Engineer: Which surface does this 86-residue minibinder cover on DNA-directed RNA polymerase subunit Rpo5?

The target sequence is: MKVIASIDILRHELVPRFRILTEEEKKQVLERFNTTEKKLPRILADDPAVKVLKAKHGDLLEINRNSRIAGESVYYRIVV

The starting binder is: GIKELVKQLIKEMLEELKKAKSEEEFNKRYYVISAFAMGALGEEIEKELRRKGIKASELEIQKMVSKQMDELKKAAKKLQKKLFGQ

Computed backbone of the complex, before any changes:
Amino acid sequence: MKVIASIDILRHELVPRFRILTEEEKKQVLERFNTTEKKLPRILADDPAVKVLKAKHGDLLEINRNSRIAGESVYYRIVV
Amino acid sequence: GIKELVKQLIKEMLEELKKAKSEEEFNKRYYVISAFAMGALGEEIEKELRRKGIKASELEIQKMVSKQMDELKKAAKKLQKKLFGQ
């Protein structure tokens, strides 16, 4: 079964959301995980998704799969 | 398993990325695809860890997903260079 091809990628209402966290939100994430930026999963500044968001080095991204039916997956990546 | 899922995701991703008429459209397609791929990989990794009785923190699982996503990114960047140069 195809995983991606059954989705109208550009028009799909359930498109997972990337957003750039504020500095306050970033602090809260680091506290929740009891960790530092260096230990977070990384994403390179040249990544096509980073380019779409226009994110900068040092930004913390939240990736949220917001589904009406399925549960939530929230991922964090630091731009380096 | 995880390796089979990665291979399937790469195949399907490349099929969709080839449809891009510009580098901007390519990047937008990748943006959407990568988000779905991360979700699918996360679910498969959690399933495998549960089946094996292995406990892992949320952050550890995210790092495992990120590592698998490197393979998709590598394939996408190669195609991007082929289609648009540089």

Analyst: It covers the target's N-terminal segment, a hydrophobic patch where a strand meets a helix, and nearby strands and loops edged with charged residues. The structures and binding effects are all computed, not measured, and may be mistaken. Each round is compared with the incumbent, the best design so far.

Engineer: What does A40L do in the binder's second helix?

Analyst: Ala40 has no lasting contact with the target, and with leucine there, predicted binding is essentially unchanged. Leu40 reaches target Val3, while binder Met38 loses its backbone hydrogen bond to target Tyr75. The two effects may cancel, and the edit is not kept.

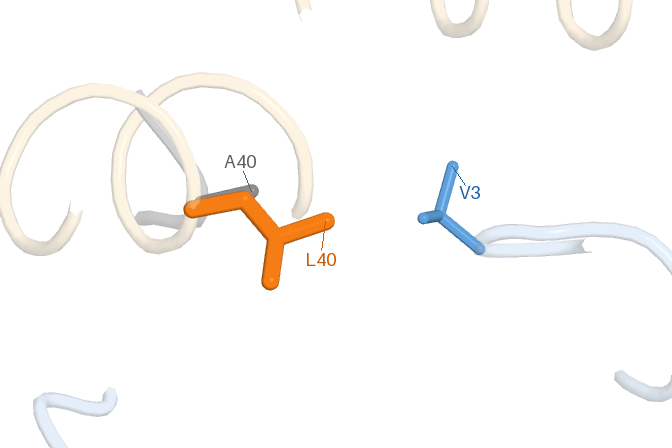
A40L beside target Val3, with the old side chain gray, the new one orange and the target's residues blue. Each close-up shows one of several predicted models, with close polar atoms joined by dashes; some don't hold up in repeat predictions, and the text doesn't count them.

Engineer: What about F36M with M38Y, in the same helix?

Analyst: Phe36 rests on target Ile7 and Pro16, and Met38 on target Phe18 and Tyr75. The pair leaves predicted binding about the same and is set aside. Met36 meets target Ile4, Ala5 and Pro16, while Tyr38 lies against target Ile63, Tyr75 and Arg77, hydrogen bonding to the arginine. This looks like an even trade of contacts.

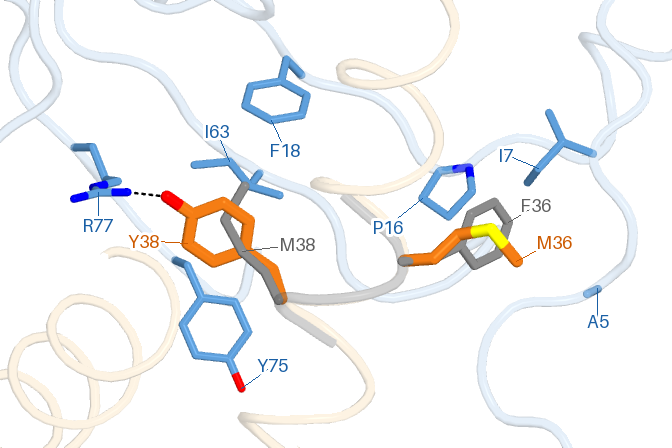
F36M and M38Y with target Ile7, Pro16, Phe18, Tyr75 and Arg77.

Engineer: How do N27Y and E43Y fare together?

Analyst: In the second helix, Asn27 touches target Pro48 and Glu43 forms a salt bridge with target Arg65. Predicted binding is reduced, so both stay as they are. Neither tyrosine can be placed reliably. Added bulk or lost charge could be responsible, but neither edit can be singled out.

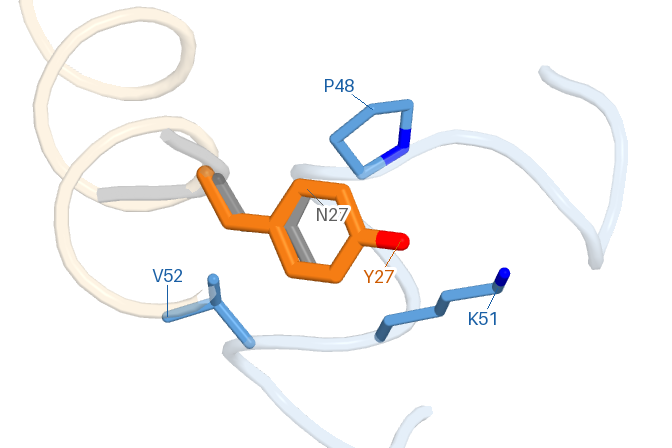
N27Y near target Pro48, Lys51 and Val52.

Engineer: And A35G with M38A?

Analyst: Ala35, midway along the second helix, sits against target Pro16 and Phe18, and Met38 against Phe18 and Tyr75. These edits reduce predicted binding and are dropped. Gly35 only grazes the target, and Ala38 makes no persistent contact. Trimming both probably leaves hydrophobic surface uncovered, and glycine may also loosen the helix.

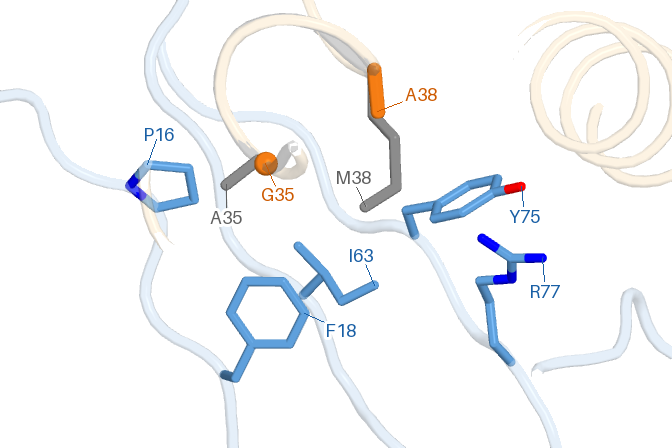
A35G and M38A with target Pro16, Phe18, Ile63 and Tyr75.

Engineer: What happens with E58L in the third helix?

Analyst: Glu58 makes a salt bridge with target Arg32 and leans on Phe33. With leucine, predicted binding is reduced, so glutamate stays. Leu58 still touches Phe33 but cannot pair with the arginine, which suggests that hydrophobic contact alone is not enough here.

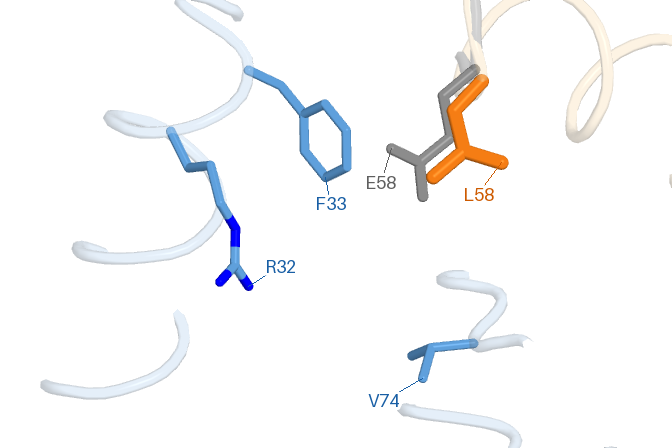
E58L with target Arg32, Phe33 and Val74.

Engineer: And Q62E, one turn along?

Analyst: Gln62 hydrogen bonds to the backbone of target Val74 and Tyr76 and lies against Tyr75. The edit reduces predicted binding, and the starting design remains the incumbent. Where Glu62 sits is uncertain. Glutamate keeps glutamine's length but lacks its hydrogen bond donor, so it may put a charge awkwardly close to a backbone carbonyl.

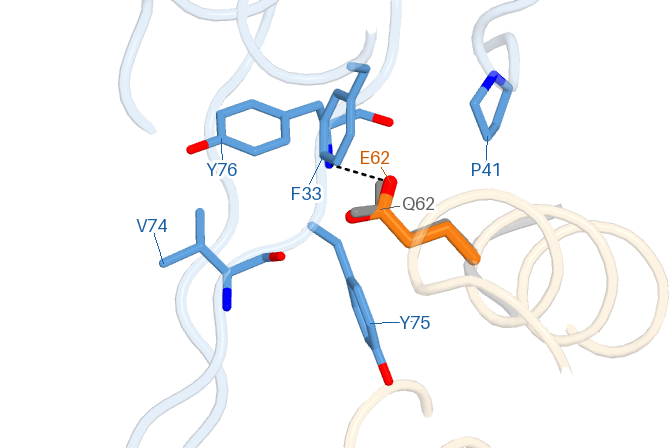
Q62E with target Val74, Tyr75 and Tyr76.

Engineer: What comes of E16T with Y31D?

Analyst: Glu16, in the first helix, touches target Ile9. Tyr31, in the second, nestles among target Phe18, Ala49, Val52 and Leu53 and hydrogen bonds to the Phe18 backbone. Predicted binding is greatly reduced, and the pair is discarded. No dependable bound arrangement emerges. A short, charged aspartate in a hydrophobic patch is the likeliest cause, though the threonine may contribute.

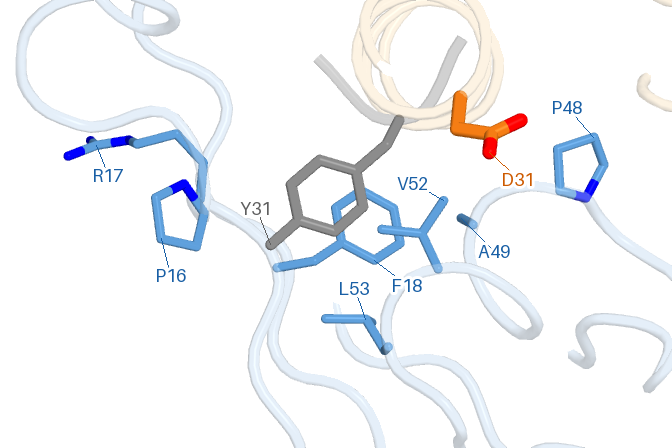
Y31D with target Phe18, Ala49, Val52 and Leu53.

Engineer: What does E15T do in the first helix?

Analyst: Glu15 has no regular partner on the target. Predicted binding is roughly unchanged, and the incumbent stands. Thr15 finds no partner either, which probably explains the result, although binder Glu43 loses its salt bridge with target Arg65.

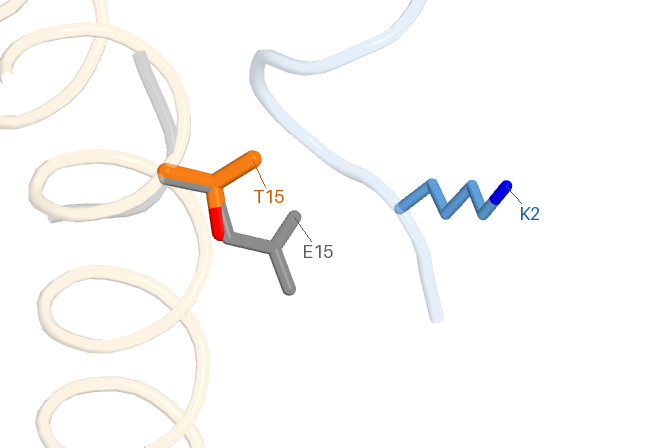
E15T with target Lys2.

Engineer: How about L5I with E16D, also in that helix?

Analyst: Leu5 just brushes target Val3, and Glu16 rests on target Ile9. Predicted binding comes out much the same, so neither edit is kept. Ile5 settles against Val3. Asp16 touches target Ile7 and forms a salt bridge with Arg11, but also approaches target Asp8, while binder Arg29 nears Arg11. Those like charges may offset the gains.

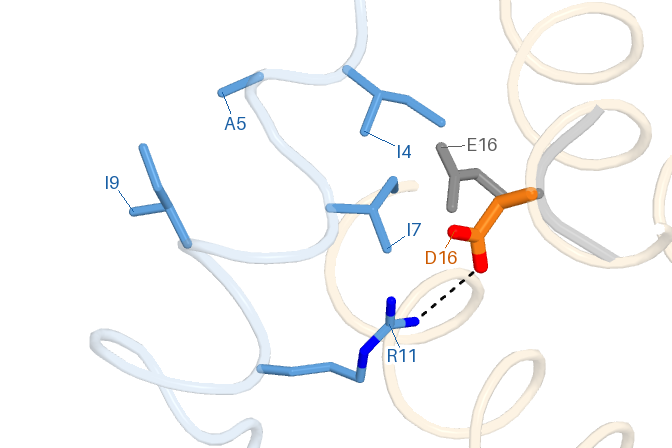
E16D with target Ile7, Ile9 and Arg11.

Engineer: What happens with Q62D?

Analyst: The incumbent still has Gln62 bonded to the backbone of target Val74 and Tyr76. With aspartate, predicted binding is improved, and this design becomes the incumbent. Asp62 keeps the Tyr76 backbone bond, fits against target Pro41 and Tyr75, and adds a salt bridge with target Arg77. Since glutamate carries the same charge and fares poorly, the shorter reach probably puts the carboxylate where the target can use it.

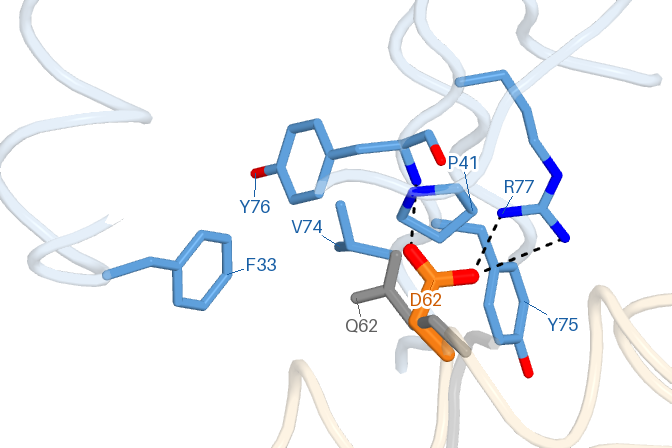
Q62D with target Pro41, Tyr75, Tyr76 and Arg77.

Engineer: And G39N with E46K, in the second helix?

Analyst: Gly39 only skims target Arg65 and Tyr75, and Glu46 has no stable contact. Together the edits improve predicted binding, and both are carried forward. Asn39 lies against Arg65, and Lys46 hydrogen bonds to target Ser73, as binder Glu43 now does too. Polar contacts with this target loop plausibly help, but each edit's share is unknown.

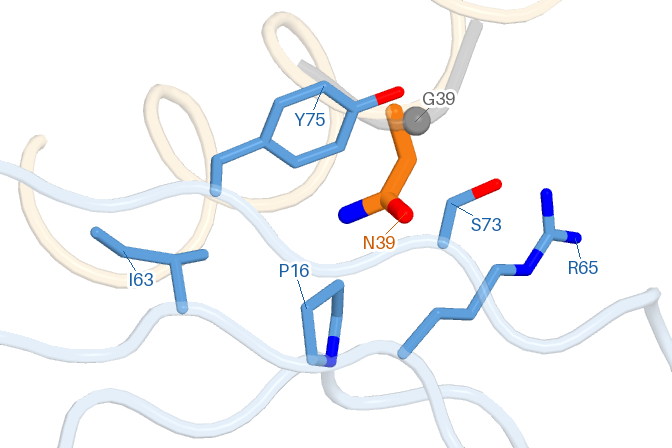
G39N with target Arg65, Ser73 and Tyr75.

Engineer: What does D62M do to that incumbent?

Analyst: Asp62 holds target Arg77 and the Tyr76 backbone. Replacing it reduces predicted binding, so aspartate stays. Met62 contacts target Phe33, Tyr75 and Tyr76 but makes neither polar link. Despite the aromatic surroundings, this position seems to favor a well-placed polar group.

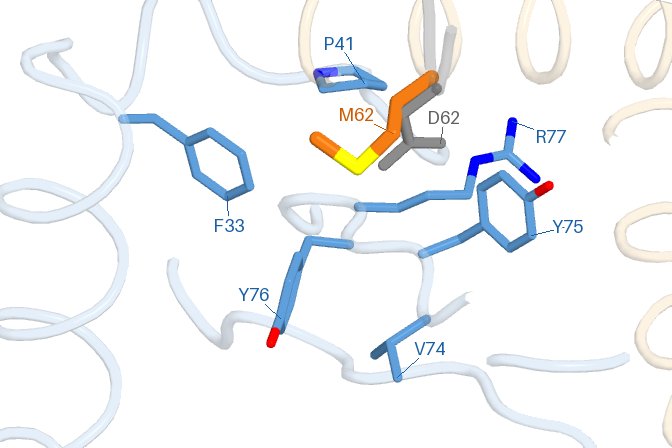
D62M with target Phe33, Tyr75, Tyr76 and Arg77.

Engineer: How do E58M and L59D fare, in the same helix?

Analyst: Glu58 pairs with target Arg32, and Leu59 rests on target Phe33 and Thr35. Here predicted binding is sharply reduced, and the incumbent holds. The new residues have no trustworthy placement. Methionine cannot form the salt bridge, a loss that also accompanies E58L, and aspartate puts a charge where leucine covers an aromatic ring. Both may matter.

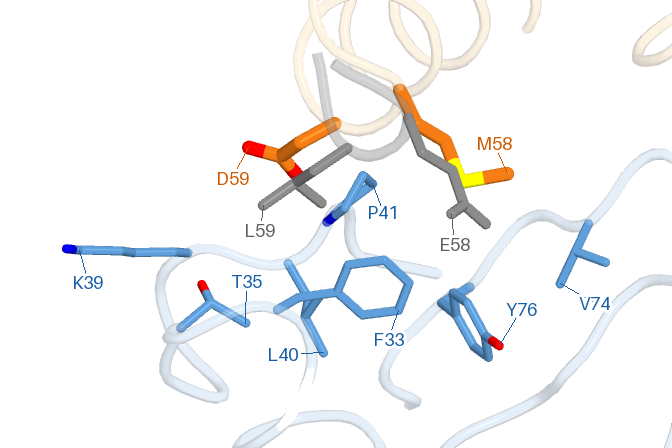
E58M and L59D with target Phe33, Thr35 and Pro41.

Engineer: What about L9I with Y31M?

Analyst: Leu9, in the first helix, touches target Val3 and Ile4. Tyr31 covers target Phe18, Ala49, Val52 and Leu53, though its hydrogen bond has been absent since Q62D. Predicted binding is improved, and both edits join the incumbent. Met31 covers the same patch, Ile9 keeps only Val3, and binder Gln8 and Lys28 gain contacts with target Met1 and Val52, respectively. Flexible methionine may fit the patch more closely while supplying the hydrophobic surface that aspartate lacks, but its effect cannot be separated from that of L9I.

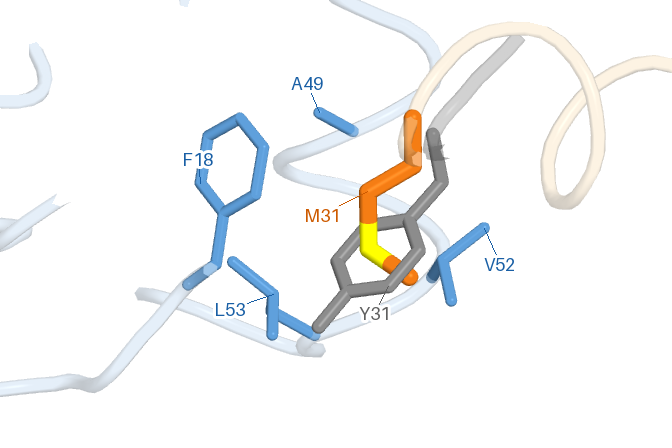
Y31M with target Phe18, Ala49, Val52 and Leu53.

Engineer: And L41I in the second helix?

Analyst: Leu41 makes no sustained contact with the target. The swap leaves predicted binding practically unchanged and is not adopted. Ile41 also stays off the interface, so the target presumably has little to distinguish.

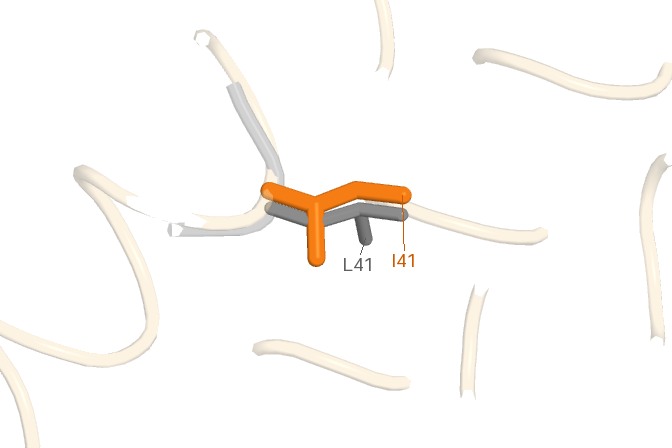
L41I, with no target residue near enough to draw.

Engineer: What comes of N27D with A35G?

Analyst: Asn27 touches target Pro48. Ala35 now sits against target Arg17 and Phe18, with a backbone hydrogen bond to target Asn64. Predicted binding is reduced, and neither edit is kept. Asp27 retains Pro48 and gains a salt bridge with target Lys51, but Gly35 makes only glancing contact. Both rounds containing A35G lose ground, which points to the glycine, although it never appears alone.

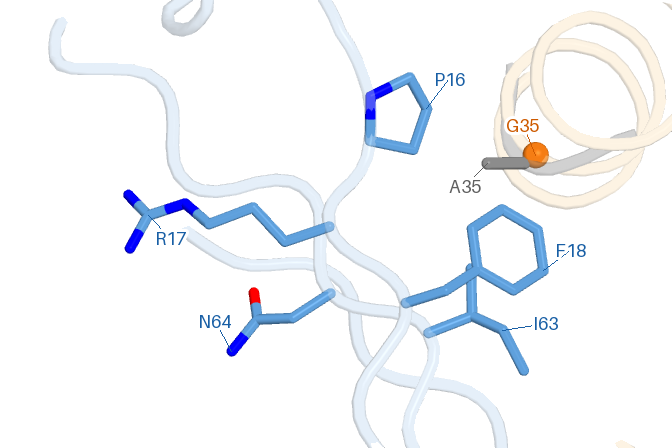
A35G with target Pro16, Arg17, Phe18 and Asn64.

Engineer: Which design is best overall?

Analyst: The one carrying L9I, Y31M, G39N, E46K and Q62D. Its predicted binding is greatly improved over the start, and its interface is modelled with confidence.

Its sequence is: GIKELVKQIIKEMLEELKKAKSEEEFNKRYMVISAFAMNALGEEIKKELRRKGIKASELEIDKMVSKQMDELKKAAKKLQKKLFGQ

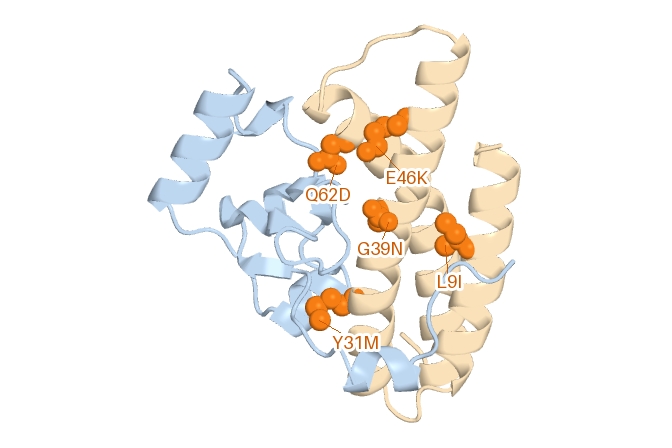
The whole final complex, with the target pale blue, the binder pale orange and side chains that differ from the start as orange spheres.

Engineer: So what does this target want from a binder?

Analyst: In the binder's third helix, the predictions favor acids that meet target arginines: Glu58 for Arg32, and Asp62 for Arg77 and the Tyr76 backbone. Single edits support both, and length matters at position 62.

The evidence from paired edits is less direct. It favors a hydrophobic side chain such as methionine at binder position 31, against target Phe18, Ala49, Val52 and Leu53, with binder Ala35, Met38 and Leu59 supplying further nonpolar contact. It also favors polar Asn39 and Lys46 facing the target loop around Glu72 and Ser73. In the first helix, binder Ile9 covers target Val3, and Glu12, which is never varied, hydrogen bonds to the neighboring target backbone.

The predictions disfavor aspartate at binder positions 31 and 59, glycine at 35, paired tyrosines at 27 and 43, nonpolar replacements for the acids at 58 and 62, and glutamate at 62.